The site considered here on Pal, the peptidoglycan-associated lipoprotein of Acidithiobacillus, poses a mixed chemical problem. A helical face sets small nonpolar patches among glutamates and glutamines, and beside it runs a loop with exposed backbone groups. A binder has to cover the patches without leaving the polar groups buried and unpaired. The binder in this case was a nanobody, numbered sequentially along its chain rather than by an antibody scheme. All structures and changes in binding described here were computed, and none was checked by experiment.

Target sequence: MPQNLRVHFAFNSGAMDAQAQQIATQNAQFMVAHPHVQVRLEGNTDDRGTQEYNLALGEQRAETVKQFLQSQGVSAARISTVSFGKDNPLCTTNDSACWARNRRVDFVYSGGYNG

Starting nanobody: QVQLQESGGGLVQAGGSLRLSCAASGRTSSILIMGWFRKAPGKEREFVAAIVLATGRAYYADSVKGRFAFSRDNAKNTVYLQMNSLKPEDTAVYYCVALAQPDPDEDDYSTFQYWGQGTQVTVSS

Predicted complex (target, then binder):
Amino acid sequence: MPQNLRVHFAFNSGAMDAQAQQIATQNAQFMVAHPHVQVRLEGNTDDRGTQEYNLALGEQRAETVKQFLQSQGVSAARISTVSFGKDNPLCTTNDSACWARNRRVDFVYSGGYNG
Amino acid sequence: QVQLQESGGGLVQAGGSLRLSCAASGRTSSILIMGWFRKAPGKEREFVAAIVLATGRAYYADSVKGRFAFSRDNAKNTVYLQMNSLKPEDTAVYYCVALAQPDPDEDDYSTFQYWGQGTQVTVSS
């Protein structure tokens, strides 16, 4: 299992930077090597704006990561997405460090060893 | 480099309907989300609705759920907002918005939000 199960996004962005692409590549390599593993991609935002807008942004972030995993050879059938918008924060303080932590997609794995 | 053009605004009586259109041009393949915000006098701009183009899923502000419906045509460059059961509180300038990914040749990873010029919707009682 990869060491890093989280990619981050800039404010109001649905695009992956180089570091995010590096992390997603490592996760794609893991999934290619373990063909029965499934992943749920959980999209999240910081708390600025309404939850409804942030649901759309979180969904787009998860979809961006999914498309990247597919480009790396992971079948769409093995990837699910969900958006939490701003309702699943890692922290709640009103500062740039907390906002940056919350702007993320989390990789949640299942399968392979459900015994 | 995305241009948005709204149409379909106007004057309507309470309980009536309008259909707003937004046509996108330019770098339309970079568009990730299209949506609508509105601005009423004396109020801040308010989110109305958005659609994630990759999935086709739409999200609505609580104040418009069940009354407004998002759709798009098969050409994928135009979205519509069907507004039913309109209330005087819906009176506002409605702006089409688009969230696009940055140009890959730029070192700026900021998201670009594009805004149309707005179309007036007035609901009389």
């Amino acid at each position: 299992m990869p060491q890093n199960l989280r990619v981050h996004f800039a404010f109001n962005s649905g695009a992956m930077d180089a570091q995010a692409q590096q992390i997603a590549t490592q996760n794609a390599q893991f999934m290619v090597a373990h063909p029965h593993v499934q992943v749920r991609l959980e999209g999240n935002t910081d708390d600025r704006g309404t939850q409804e807008y942030n649901l759309a942004l979180g969904e787009q972030r998860a979809e961006t990561v999914k498309q990247f995993l597919q480009s790396q050879g992971v079948s769409a059938a093995r990837i699910s997405t969900v958006s939490f918008g701003k309702d699943n924060p890692l922290c709640t303080t009103n500062d740039s460090a907390c906002w940056a932590r919350n702007r993320r997609v989390d990789f949640v794995y299942s399968g392979g060893y459900n015994g | 480099q995305v241009q948005l053009q709204e149409s379909g605004g106007g004057l309507v009586q309470a309980g009536g309907s309008l259909r707003l259109s937004c046509a996108a041009s330019g770098r339309t393949s970079s568009i990730l989300i299209m949506g609508w915000f509105r601005k009423a006098p004396g109020k801040e701009r308010e989110f109305v609705a958005a659609i994630v183009l990759a999935t086709g899923r739409a999200y609505y502000a609580d104040s418009v759920k069940g009354r407004f419906a998002f759709s798009r045509d098969n050409a994928k460059n135009t979205v519509y907002l069907q507004m039913n059961s309109l209330k005087p509180e819906d009176t506002a300038v409605y702006y089409c918005v688009a969230l696009a990914q940055p140009d890959p040749d730029e070192d700026d990873y900021s998201t670009f939000q594009y805004w149309g010029q707005g179309t007036q919707v007035t609901v009389s009682s």

At the outset, the nanobody's CDR1 lay against target Gly14, Leu57 and Gln60. Its CDR2 surrounded target Glu59, its framework Phe47 rested on target Glu52 and Tyr53, and its CDR3 reached target Ser13, Asp17 and Tyr53. Each trial was built on, and compared with, the best design so far, called the parent sequence.

Trial 1 changed Ile33 to Asn and Val52 to Phe, giving a much poorer predicted binder. In the parent, Ile33 had lain against target Leu57 and Gln60, and Val52 against target Ala56, Glu59 and Gln60. The variant had no reliable pose, so lost nonpolar contact at 33 and crowding at 52 are only possible explanations.

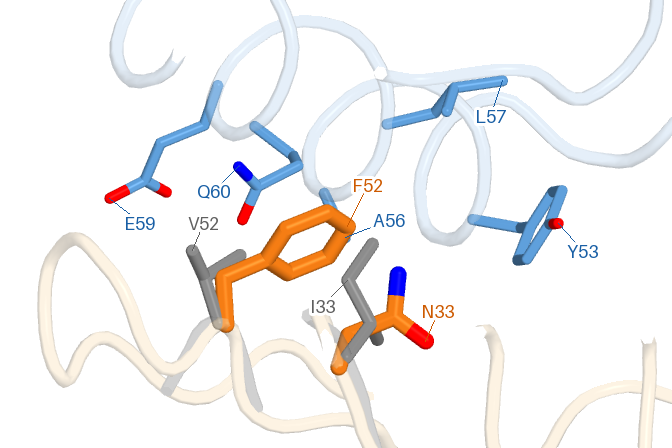
Ile33 to Asn and Val52 to Phe, overlaid on the parent's pose near target Ala56, Leu57, Glu59 and Gln60, with old side chains gray, new ones orange and target residues blue. Dashes in these pictures mark polar contacts in a single prediction; some don't hold up in repeat predictions, and the text doesn't count them.

In trial 2, Leu32 to Gly and Ile33 to Leu were predicted to boost binding, and the variant became the parent sequence. Gly32 gave up the leucine's contact with target Gly14 and only grazed Gln60, while Leu33 kept target Gln60 and exchanged Leu57 for Ala56. Binder Val52 left target Gln60, but binder Phe37, Gln101 and Tyr109 gained target Tyr53, Ala15 and Met16, respectively. A slimmer CDR1 may have let the rest settle closer.

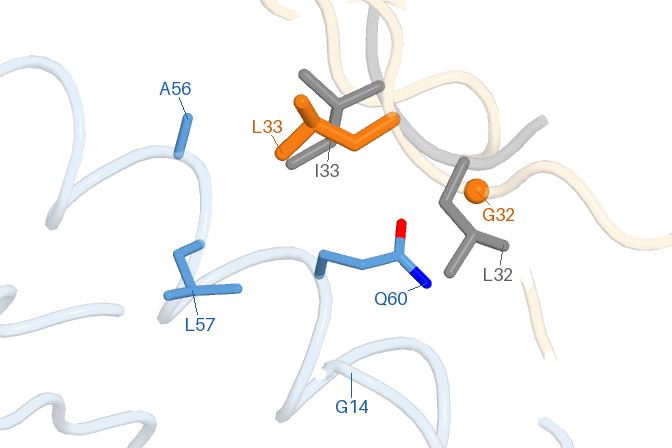
Leu32 to Gly and Ile33 to Leu, with target Gly14, Ala56, Leu57 and Gln60.

Trial 3 paired Gly32 to Leu with Tyr109 to Phe, and the modelled interface deteriorated sharply. Leu32 again covered target Gly14 and Gln60, but Phe109 lost the tyrosine's hold on target Met16 and Asp17, and binder Gln101 left target Ala15. Bulk at 32 may have kept CDR3 off the target loop.

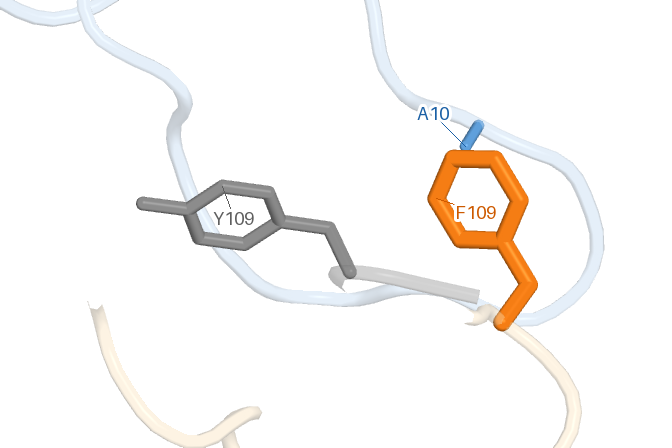
Tyr109 to Phe near target Ala10, with the parent overlaid on the new pose.

Gln101 to Met, Tyr109 to Phe and Phe112 to Ser, in trial 4, were computed to be unfavorable. Met101 traded target Ala15 for Thr64, and Ser112 lost the ring's contact with target Asn12 and Ser13. Phe109 kept target Met16 and Asp17 this time, so the visible losses lay with the other two substitutions.

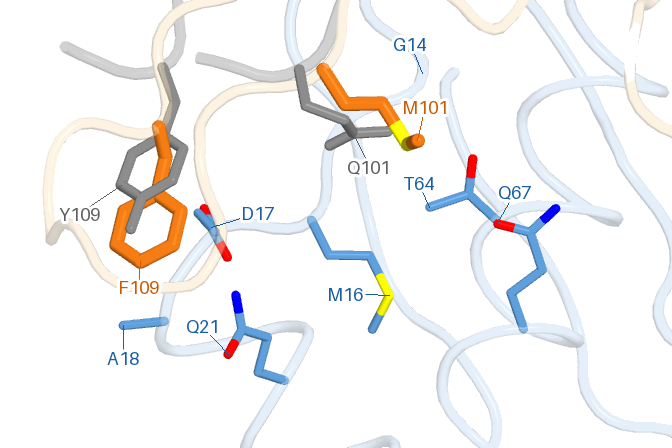
Gln101 to Met and Tyr109 to Phe, with target Met16, Asp17 and Thr64.

Trial 5 combined Gly32 to Leu with Leu99 to Pro and was predicted to diminish binding. Leu32 leaned on target Gln60, while Pro99 still brushed target Asn12 and Tyr53 but no longer Leu57. The nanobody shifted, bringing its Leu33 onto target Leu57 but costing its Ala54, Thr55 and Gln101 their packing against target Glu63, Glu59 and Ala15, respectively.

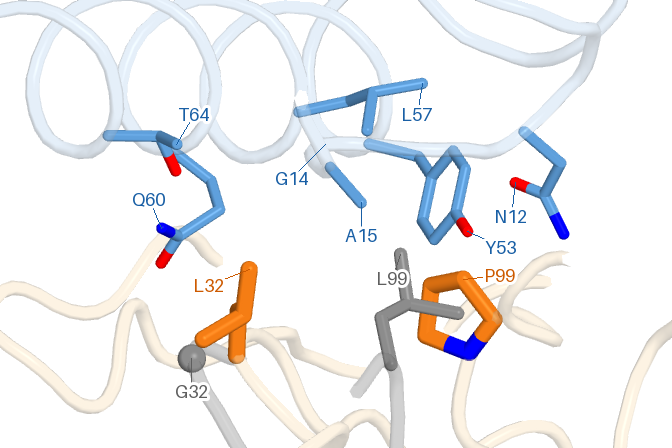
Gly32 to Leu and Leu99 to Pro, with target Asn12, Tyr53, Leu57 and Gln60.

With Gly32 to Tyr and Val52 to Leu, trial 6 was a far poorer predicted binder. Tyr32 hydrogen-bonded to the backbone of target Gly14 and lay against Gln60, which Leu52 also reached. However, binder Thr55 lost its hydrogen bond to target Glu59, and binder Leu33 and Ala54 came off target Ala56 and Glu63. The larger side chains seem to have made their contacts at their neighbors' expense.

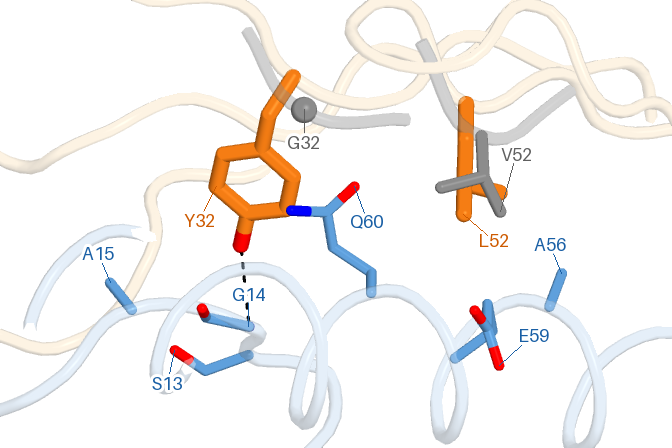
Gly32 to Tyr and Val52 to Leu, with target Gly14, Ala56, Glu59 and Gln60.

Trial 7, Leu33 to Asn with Arg57 to Tyr, was computed to be strongly unfavorable. No dependable binding mode emerged. The pair removed both a nonpolar side chain from target Ala56 and Gln60 and the positive charge that had formed a salt bridge with target Glu59, and either loss could have mattered.

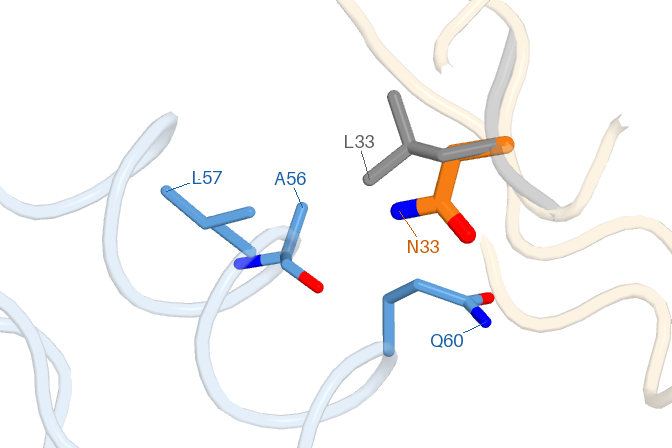
Leu33 to Asn, overlaid on the parent's pose beside target Ala56, Leu57 and Gln60.

Trial 8 introduced Gly32 to Ser, Ala54 to Leu and Tyr59 to Thr, which were predicted to diminish binding greatly. The variant could not be placed with confidence. Binder Tyr59 had covered target Leu55 and Ala56 while hydrogen-bonding to Glu59, a span threonine is probably too short for. Ser32 and Leu54 also added bulk where the parent met target Gln60 and Glu63.

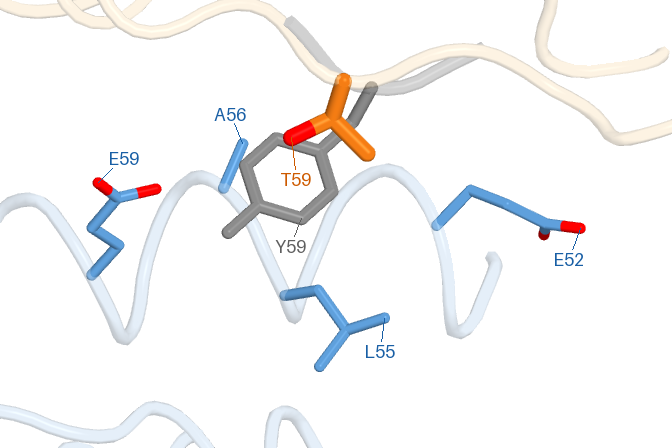
Tyr59 to Thr, with target Glu52, Leu55, Ala56 and Glu59.

The modelled interface deteriorated in trial 9, which changed Tyr109 to Pro and Phe112 to Trp. Pro109 lost target Met16 and Asp17, and the larger ring of Trp112 reached only the same target Asn12 and Ser13 as before. Over in CDR2, Thr55 stopped packing against target Glu59.

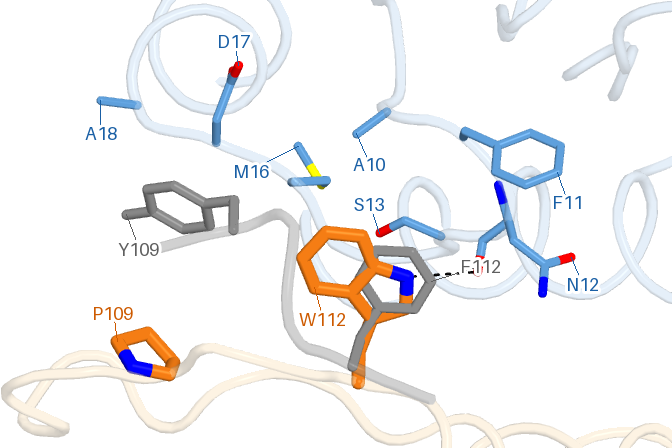
Tyr109 to Pro and Phe112 to Trp, with target Asn12, Ser13, Met16 and Asp17.

Trial 10 made Arg57 to Leu and Tyr109 to Phe, yielding a much poorer predicted binder. The new leucine merely grazed target Glu59, with no charge to sustain the salt bridge, and binder Thr55 lost its hold on that glutamate too. Phe109 kept only target Met16, and binder Gln101 left target Ala15. The arginine may therefore have helped seat CDR2 as a whole.

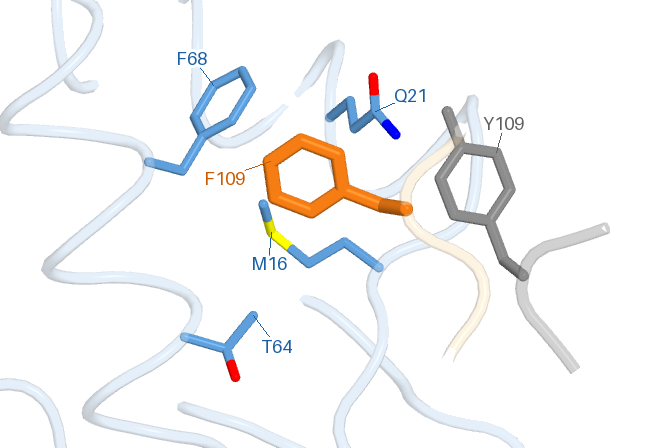
Tyr109 to Phe near target Met16 and Gln21, with the parent overlaid on the new pose.

Leu33 to Gly, Leu99 to Asn and Tyr109 to Trp made up trial 11 and were computed to be highly unfavorable. No trustworthy pose remained to inspect. Glycine would leave bare the patch at target Ala56 and Gln60, and asparagine would put an amide near target Tyr53 and Leu57, but neither effect can be separated from that of the tryptophan.

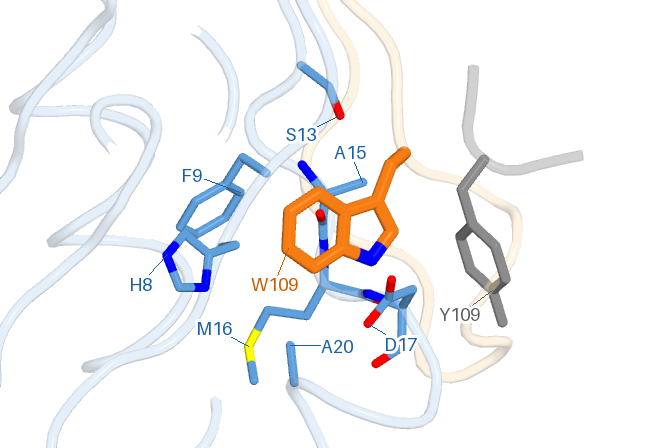
Tyr109 to Trp, overlaid on the parent's pose near target Ala15, Met16 and Asp17.

In trial 12, Tyr109 to Glu and Phe112 to Thr gave a better predicted binder, which was carried forward as the parent sequence. Glu109 had no lasting contact where the tyrosine had met target Met16 and Asp17. Thr112 only brushed target Ser13 and Ala15, whereas the phenylalanine had rested on Asn12 and Ser13. The contacts do not explain the gain, but the two rings were evidently dispensable in this combination.

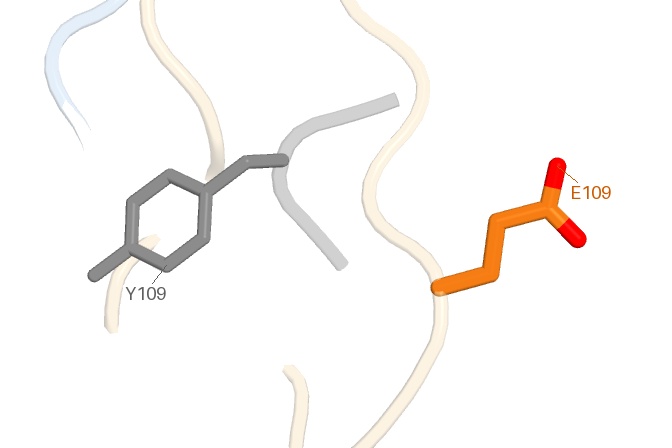
Tyr109 to Glu, with the parent overlaid on the new pose and no target residue near enough to draw.

Trial 13 tested Gly32 to Leu with Gln101 to Leu, and the modelled interface deteriorated markedly. Leu32 regained target Gly14 and Gln60. Leu101 stayed on target Ala15 but could not make the hydrogen bond that the glutamine by then formed with the backbone of target Gly14, which may have left that backbone group without a partner.

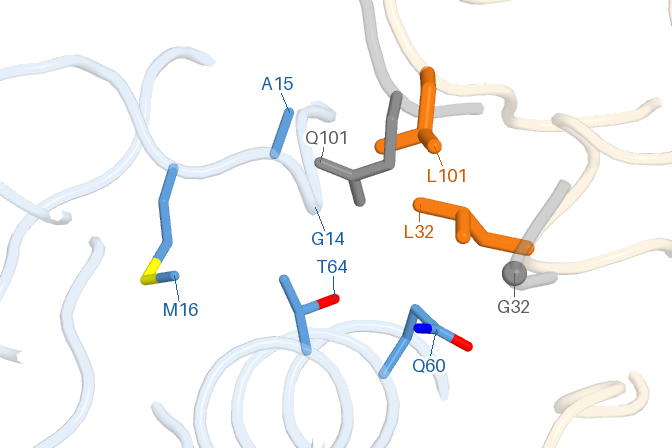
Gly32 to Leu and Gln101 to Leu, with target Gly14, Ala15 and Gln60.

Leu33 to Asn and Gln101 to His, in trial 14, were predicted to diminish binding severely. The substitutions altered the contacts with target Ala56 and Gln60 and with target Gly14 and Ala15, and no convincing pose resulted. The same had happened with every Asn or Gly at 33, suggesting a need for a nonpolar side chain there.

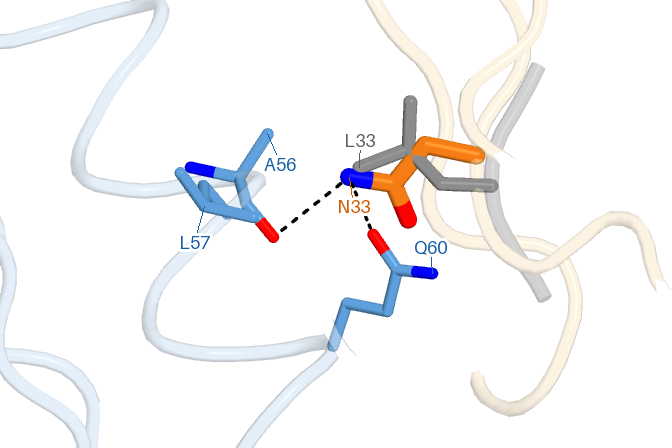
Leu33 to Asn, with target Ala56, Leu57 and Gln60.

Trial 15 changed Ala58 to Thr, Thr112 to Gly and Gln113 to Asp; the modelled interface improved, and this became the parent sequence. Neither Thr58 nor Gly112 held a steady target contact, but Asp113 hydrogen-bonded to target Asn12, which the glutamine had only skimmed. The backbone of binder Thr111 bonded to target Ser13, and binder Gln101 moved its hydrogen bond from the backbone of target Gly14 to that of Met16. This closer polar pairing plausibly explains the gain, though no single substitution can be credited.

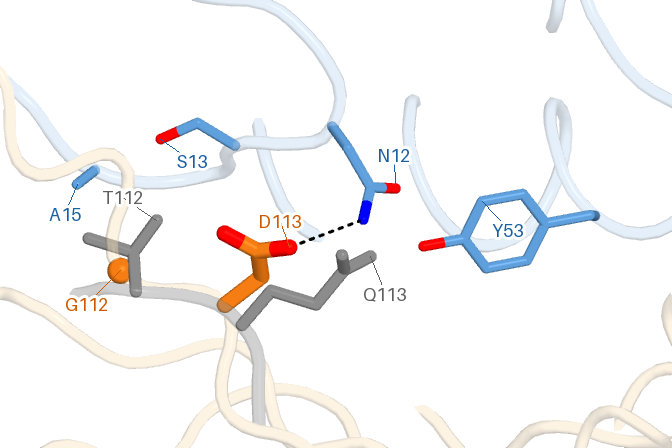
Thr112 to Gly and Gln113 to Asp, with target Asn12, Ser13, Ala15 and Tyr53.

Trial 16, with Thr55 to Asn, Leu99 to Phe and Gln101 to Phe, was a far poorer predicted binder. Asn55 kept the hydrogen bond to target Glu59 but not the packing on Glu59 and Glu63. Phe99 settled on target Leu57 and Gln60, while Phe101 abandoned target Ala15 and Met16 for the helix from Gln60 to Gln67. Binder Pro102 and Thr111 also let go of the target loop, and the new helix contacts apparently did not compensate.

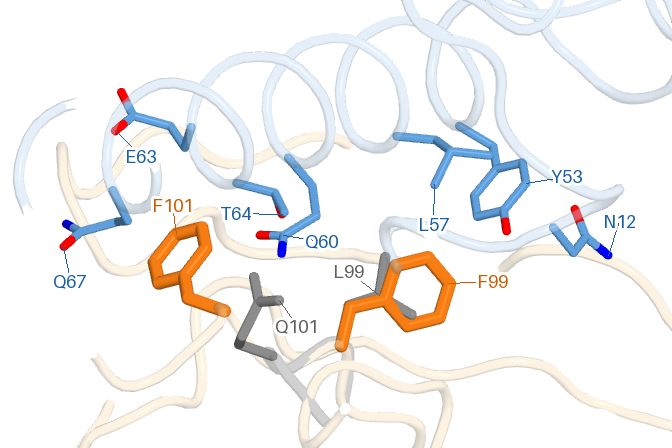
Leu99 to Phe and Gln101 to Phe near target Leu57, Gln60, Thr64 and Gln67, with the parent overlaid on the new pose.

Ala54 to His and Thr55 to His were computed to be very unfavorable in trial 17. His54 added hydrogen bonds to target Glu63 and Gln67, and His55 kept the threonine's contacts. Yet binder Tyr59 lost both its hydrogen bond and its packing with target Glu59, and binder Arg57 lost its packing there. The rings probably disturbed the fit around that glutamate.

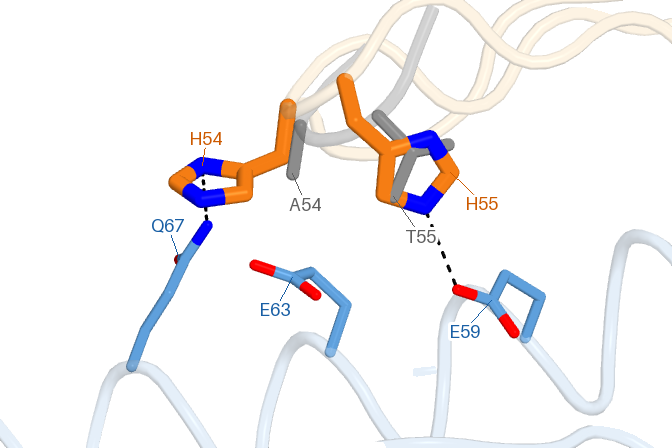
Ala54 to His and Thr55 to His, with target Glu59, Glu63 and Gln67.

In trial 18, Leu33 to Ile and Gln101 to Leu were predicted to diminish binding substantially. Ile33 touched the same target residues as the leucine, but Leu101 moved from target Ala15 and Met16 to Gly14 and Gln60. The hydrogen bonds from binder residues 101, 111 and 113 to the target loop all disappeared, which points tentatively to the missing glutamine.

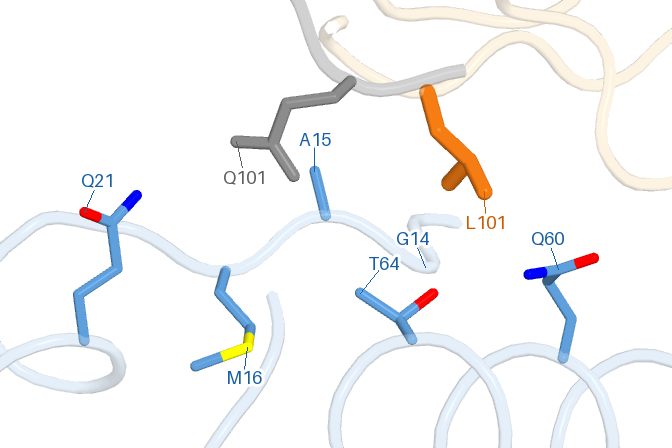
Gln101 to Leu, with target Gly14, Ala15, Met16 and Gln60.

Trial 19 brought together Thr55 to Asn, Tyr59 to Ile and Leu99 to Gly, and the modelled interface deteriorated drastically. The pose was too uncertain to interpret. Isoleucine lacks the hydroxyl that the tyrosine had offered target Glu59, Asn55 altered another partner of that glutamate, and Gly99 removed light contacts around target Tyr53 and Leu57.

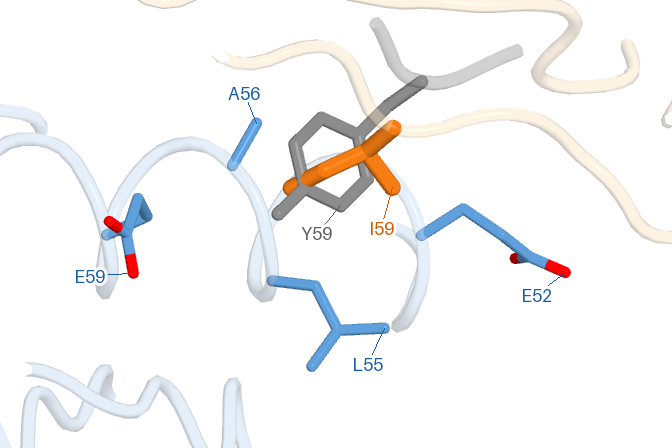
Tyr59 to Ile, with target Glu52, Leu55, Ala56 and Glu59.

The best design overall came from trial 15 and was a far better predicted binder than the start, with a confidently modelled interface. It carried Leu32 to Gly, Ile33 to Leu, Ala58 to Thr, Tyr109 to Glu, Phe112 to Gly and Gln113 to Asp.

Final nanobody: QVQLQESGGGLVQAGGSLRLSCAASGRTSSIGLMGWFRKAPGKEREFVAAIVLATGRTYYADSVKGRFAFSRDNAKNTVYLQMNSLKPEDTAVYYCVALAQPDPDEDDESTGDYWGQGTQVTVSS

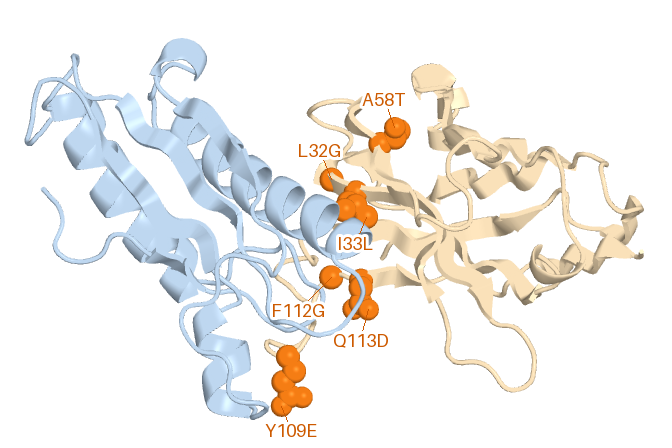
The final complex, with the target pale blue, the nanobody pale orange and side chains that differ from the start as orange spheres.

On the target's helix, the predictions favor surrounding Glu59 with a positive charge and hydroxyl groups, supplied by binder Arg57, Thr55 and Tyr59. They favor compact nonpolar side chains at binder Leu33, Val52 and Ala54, against target Ala56, Gln60 and Glu63, and the framework rings Phe37 and Phe47 remained on target Tyr53. On the target's loop they favor polar pairing: binder Gln101 with the Met16 backbone, the binder Thr111 backbone with Ser13, and binder Asp113 with Asn12.

Since substitutions always came in groups, the cautions are inferences. The predictions argue against enlarging binder Gly32, placing Asn or Gly at 33, adding bulk at 52, 54 or 55, and replacing Arg57, Tyr59, Leu99 or Gln101. Above all, they disfavor gaining new contacts at the cost of those around target Glu59 or along the target loop.